Side-chain replacements in a nanobody designed against YbaQ

The target is YbaQ, a putative bacterial helix-turn-helix transcriptional regulator: MADFNPIHPGEVLLEDFMRPMGLTRYALAKALGVTQVRIGEIVHGKRAISPDTALRLARYFGTSAEFWVNMQAAYELELARSTLGATIADQVSPRAA

The starting nanobody is: ELQLVESGGGLVQAGGSLTVSCAASGDVSKIVSEGWSRQAPGKERELVAEIRSYGKTKYADTVKGRFTISRDNAKNTLYLQMNSLKPEDTAMYYCAARIMTEAGIVEHWGQGTQVTVSG

A model of the two together, with the target as the first chain:
């Protein structure tokens, strides 16, 4: 359903993980062994959570890696529906049964 | 499991006000956003208002300035205050929540409460 605004997984990382724990971008980057720029881009919605980042987040926070990967995929699909959906519907017809 | 129950709908005259409520029960700890959608007969469901777990709100252009979404965390209850109601606000109003799961974020929906604006 496209009712709700898409949630970038970086927003979830920032607002539902980092802020409640008092965790800075610098501290998280250091803990994950990645650059602060990567974390910054992710939390601002400019960078996707790659499988590599998802595995690091999962190990650090005790989540599954699938949690992060699936959120990223859902975000991208929802965004694509809202931006490309009409074009695709015009270009591609359902396969006849 | 999360349960959402709407209440407070009814008949109101144009220009009037009404508050609808959504009581949440079950595991509410994983909610990342909540909101209200509405569906009038023969129309697509549309998002009316959304509030994120950290308090940020968004409104449909058609209701900005008239509707206010809020949450009482102690009661786990979401509210939609509707002022300056118009006949075109007539619809079934649904409460919804998005929660974090192992598979990502999923949506839960209530049964709806009818709001009818006459006159």

Numbering is sequential along each chain and follows no antibody scheme. The site on YbaQ comprises the N-terminal loop from M1 to I7, a helix bearing the acidic E11, E15 and D16, and a mostly helical patch from S64 to M71. The nanobody's framework meets the loop, CDR2 spans the loop and the acidic helix, and CDR3 reaches from the loop to the patch. All structures and changes in binding described here come from computation, not measurement.

The first variant combines G35Y in CDR1 with E50S in CDR2 and ranks lower than the starting design, which remains the baseline. G35 grazes target F4, and E50 hydrogen-bonds to target N5. With both replaced, the nanobody cannot be placed reliably. Tyrosine may crowd F4 and serine may be too short to reach N5, but the two effects cannot be separated.

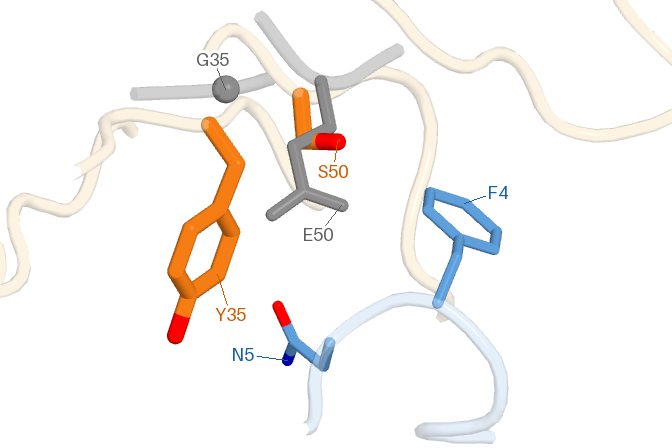
G35Y and E50S beside target F4 and N5, with old side chains in gray, new ones in orange and target residues in blue. The close-ups each come from a single predicted structure, whose polar contacts are dashed; the text follows the consensus of the predictions, so the two can differ.

G104V, in CDR3, scores about level with the baseline and is not kept. The glycine lightly touches target F67, N70 and M71, whereas valine rests against N70. This closer contact brings no evident benefit.

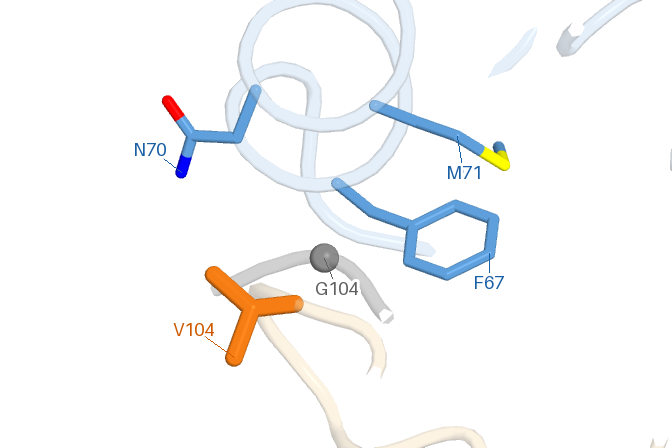
G104V with target F67, N70 and M71.

With R52H in CDR2, the nanobody is predicted to bind far more weakly. Arginine lies against target I7 and E11 and forms salt bridges with E11 and D16, while the histidine variant has no dependable binding geometry. Histidine is shorter and mostly neutral, so it probably cannot pair with these carboxylates in the same way.

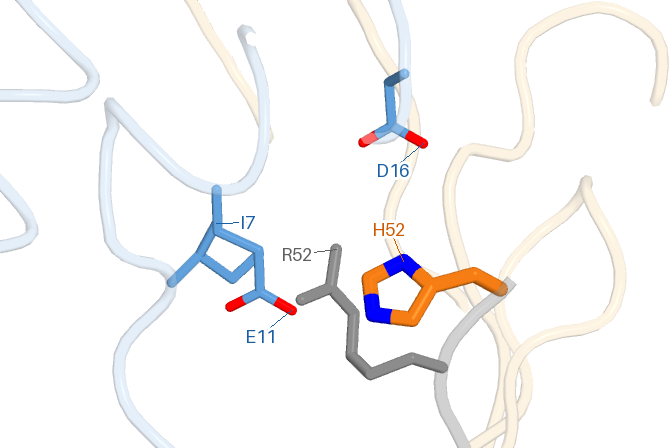
R52H with target I7, E11 and D16.

The CDR3 replacement I105L ranks higher and becomes the baseline. Both isomers sit against the hydrophobic I7 and M71 of the target, and the differences appear elsewhere. Binder V32 now meets target D16, binder S33 meets target F4, and binder R98 trades its contact with target I7 for a salt bridge to target E78. Leucine branches farther from the backbone, which may let its neighbours settle more favorably.

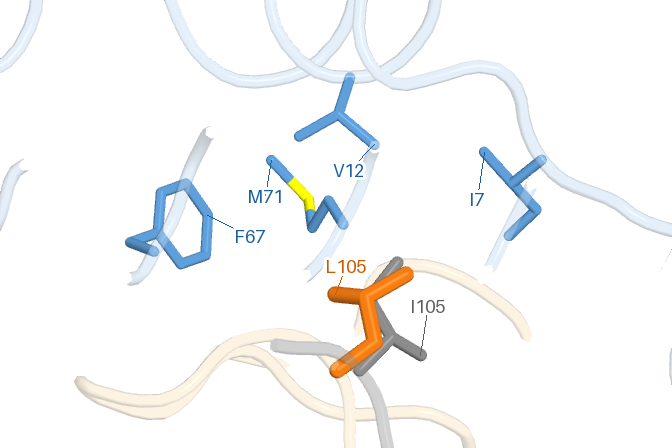
I105L with target I7, V12, F67 and M71.

R52I scores far below the new baseline. In that baseline the arginine contacts target I7 and pairs with E11, but with isoleucine the modelled complex becomes uncertain. A hydrophobic side chain might suit I7, yet it offers nothing to a carboxylate. Together with R52H, this suggests that the position needs arginine's reach and charge.

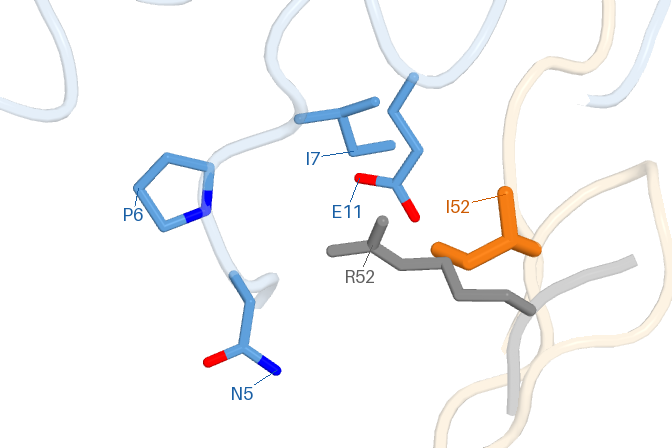
R52I with target N5, P6, I7 and E11.

A97V, in CDR3, leaves the ranking essentially unchanged, and alanine stays. Either residue only brushes target F4, so the added methyl groups seem to contribute little.

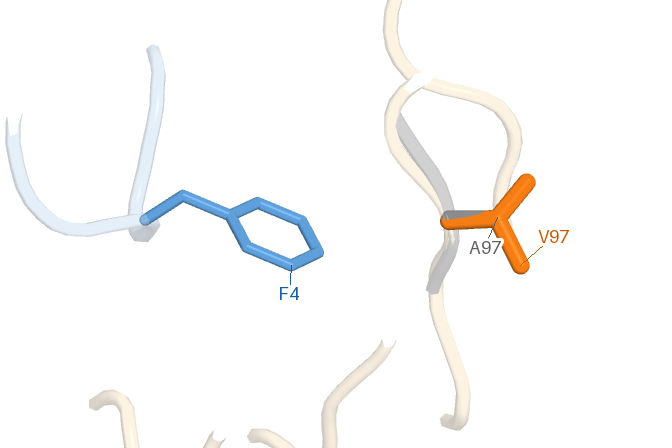
A97V with target F4.

G104I is inferior to the baseline by the score. Like valine, isoleucine replaces glycine's light contacts with packing against target N70. Binder R98 regains target I7, but binder V32 loses target D16, and the main-chain hydrogen bond between binder E102 and target F67 disappears. Since valine is tolerated, the larger isoleucine may just exceed the room available.

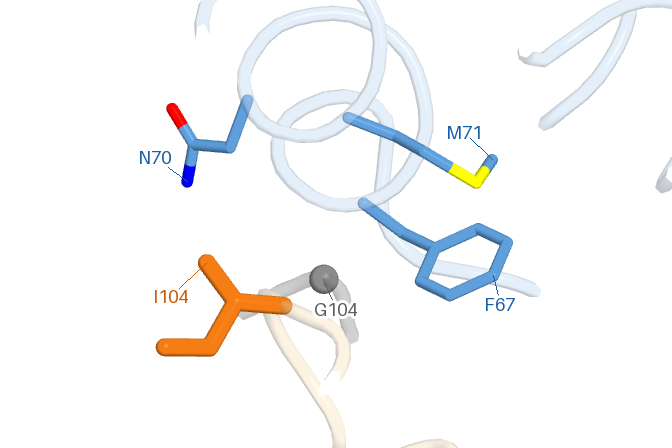
G104I with target F67, N70 and M71.

A103Y, next door in CDR3, is predicted to bind more tightly and is carried forward. The residue keeps its backbone hydrogen bond to target N70, and the new ring lies against target E66. Binder E102 loses its main-chain bond to target F67 here too, so the added packing apparently outweighs that loss.

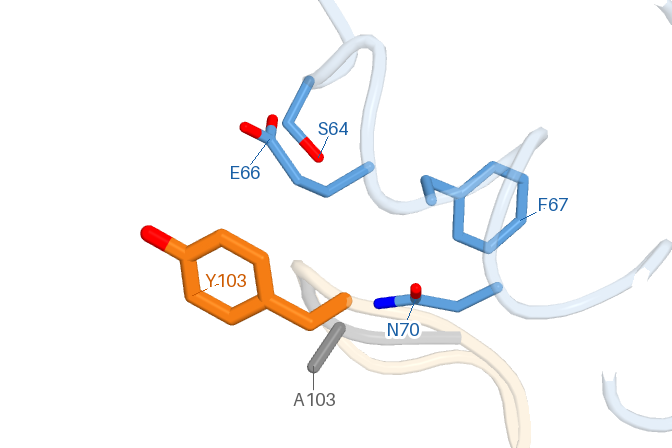
A103Y with target S64, E66, F67 and N70.

T101G, also in CDR3, scores above the baseline and is adopted. Threonine and glycine both make only glancing contact with target F67, so the contacts do not explain the gain. Glycine may allow the loop a backbone conformation that threonine disfavors.

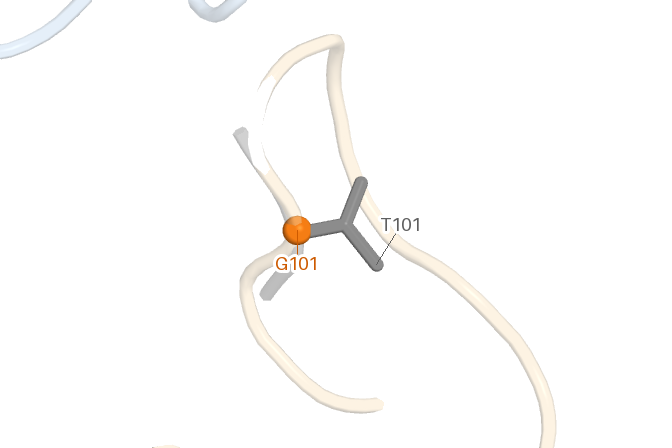
T101G, with no target residue near enough to be drawn.

Y103F ranks about even with the baseline, which keeps its tyrosine. Phenylalanine preserves both the packing against target E66 and the backbone bond to target N70. The ring therefore appears to be the useful part, and the hydroxyl dispensable.

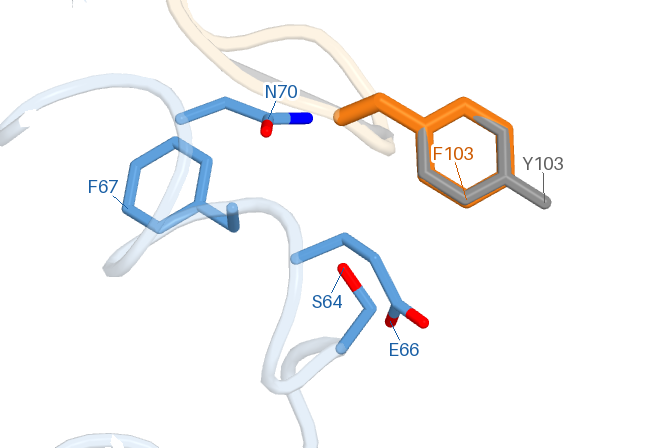
Y103F with target S64, E66, F67 and N70.

The variant carrying G35R ranks lower. Where glycine skims target F4, arginine finds no lasting partner, and the nanobody shifts on the target. Binder K58 gains contact with target F4, but binder L47 leaves target D3, and binder E50 loses its hydrogen bonds to the side chain and backbone of target N5. A large residue here probably displaces the target's loop, which would also fit the result for G35Y with E50S.

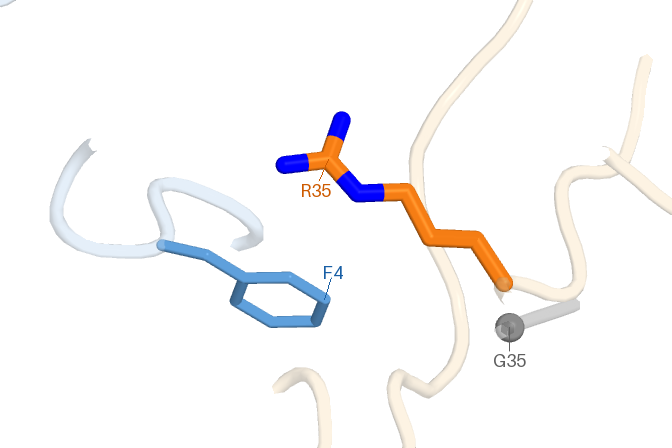
G35R with target F4.

E102I, in CDR3, makes no appreciable difference to the score and is set aside. Both residues hydrogen-bond to target S64 through their own backbone, which plausibly explains why an acidic and a hydrophobic side chain fare alike.

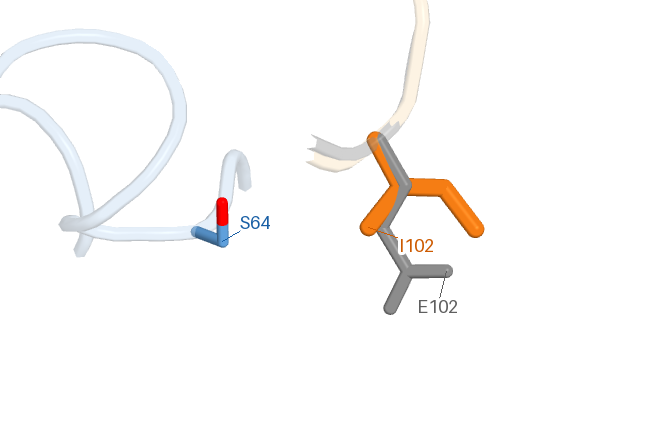
E102I with target S64.

Y54S and K58F, made together in CDR2, are superior by the score, and both enter the baseline. Serine keeps tyrosine's contact with target E15 but gives up its hydrogen bond to E11. Phenylalanine rests against target N5, as lysine does. Binder R52 loses a salt bridge to target D16 while gaining hydrogen bonds to the backbone of target N5 and P6, and framework W109 now meets target M1. A closer hold on the N-terminal loop may account for the gain, though neither replacement can be credited alone.

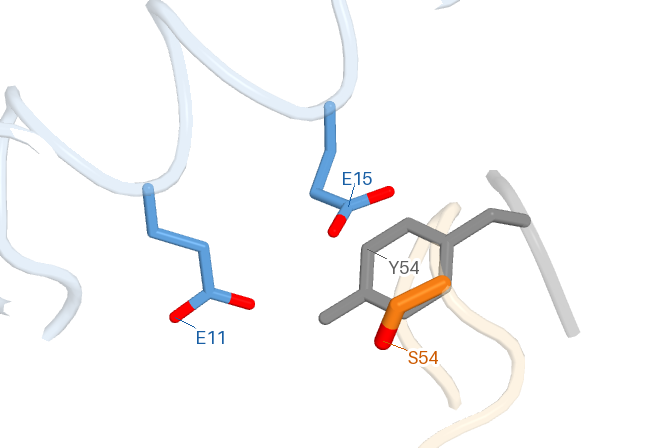
Y54S with target E11 and E15.

E34M, in CDR1, scores much the same as the baseline and is not retained. Glutamate and methionine each lie at the fringe of target F4, and removing the charge creates no new contact.

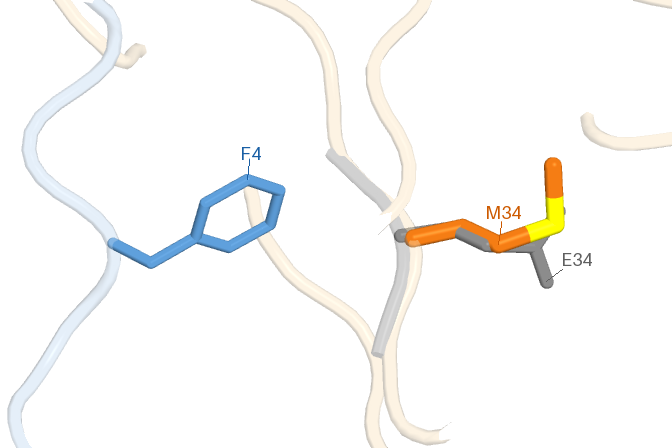
E34M with target F4.

With S29F, also in CDR1, the ranking holds steady and serine stays. Neither residue makes persistent contact with the target, so the ring presumably has nothing to engage.

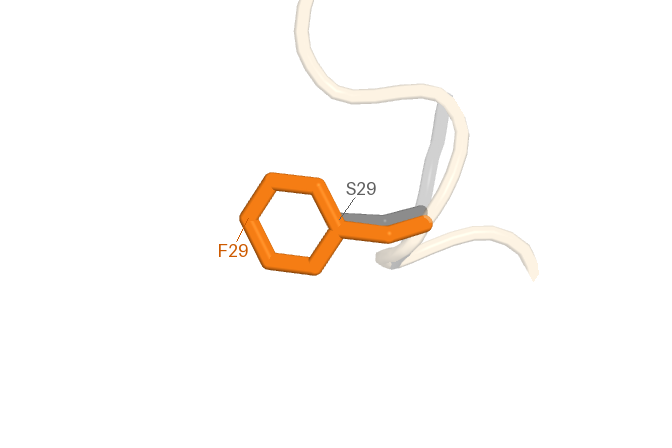
S29F, with no target residue close enough to show.

S53R, in CDR2, is predicted to bind about as tightly as the baseline and is not taken up. Serine hydrogen-bonds to target D16, while arginine forms a salt bridge with it and lies along E15 and D16. The cost of desolvating and ordering a long charged side chain may cancel the value of these contacts.

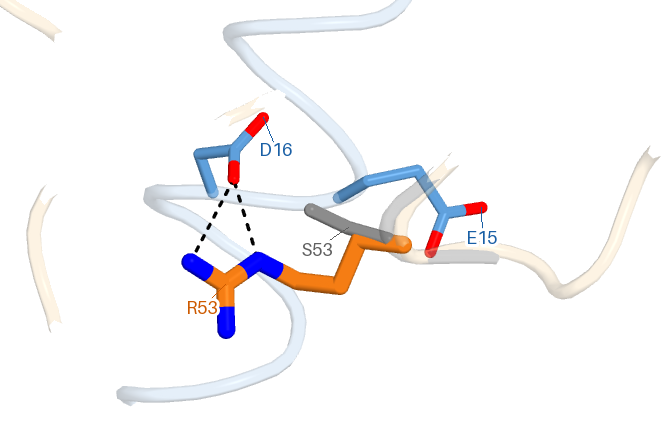
S53R with target E15 and D16.

The best design carries Y54S, K58F, T101G, A103Y and I105L. It ranks far higher than the start, and its interface is predicted with confidence. Its sequence is: ELQLVESGGGLVQAGGSLTVSCAASGDVSKIVSEGWSRQAPGKERELVAEIRSSGKTFYADTVKGRFTISRDNAKNTLYLQMNSLKPEDTAMYYCAARIMGEYGLVEHWGQGTQVTVSG

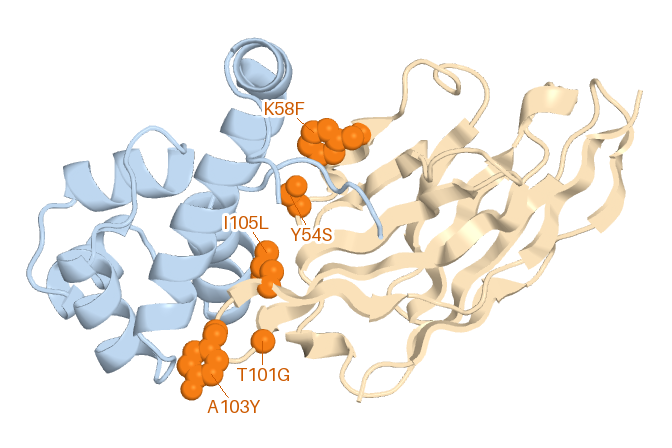
The final complex, with YbaQ in pale blue, the nanobody in pale orange and the side chains that differ from the start as orange spheres.

The predictions favor a binder that cradles the N-terminal loop of YbaQ. Binder L47, E50, A96, R98 and E107 surround target F4, while binder E50, R52 and R98 hydrogen-bond to target N5. The clearest requirement is a long, positive side chain at binder position 52, where arginine links the loop to target E11. Nearby, S54 and F58 are favored as a pair, and serine at 53 suffices for target D16. In CDR3, the favored residues are glycine at 101, an aromatic ring at 103 against target E66, and leucine at 105 against target M71, with binder M100 covering target F17 and F67.

The predictions argue against histidine or isoleucine at binder position 52, bulky residues at 35, and isoleucine at 104. The replacements tried at 29, 34, 97 and 102, where the side chain has little contact with the target, are tolerated but offer no predicted gain.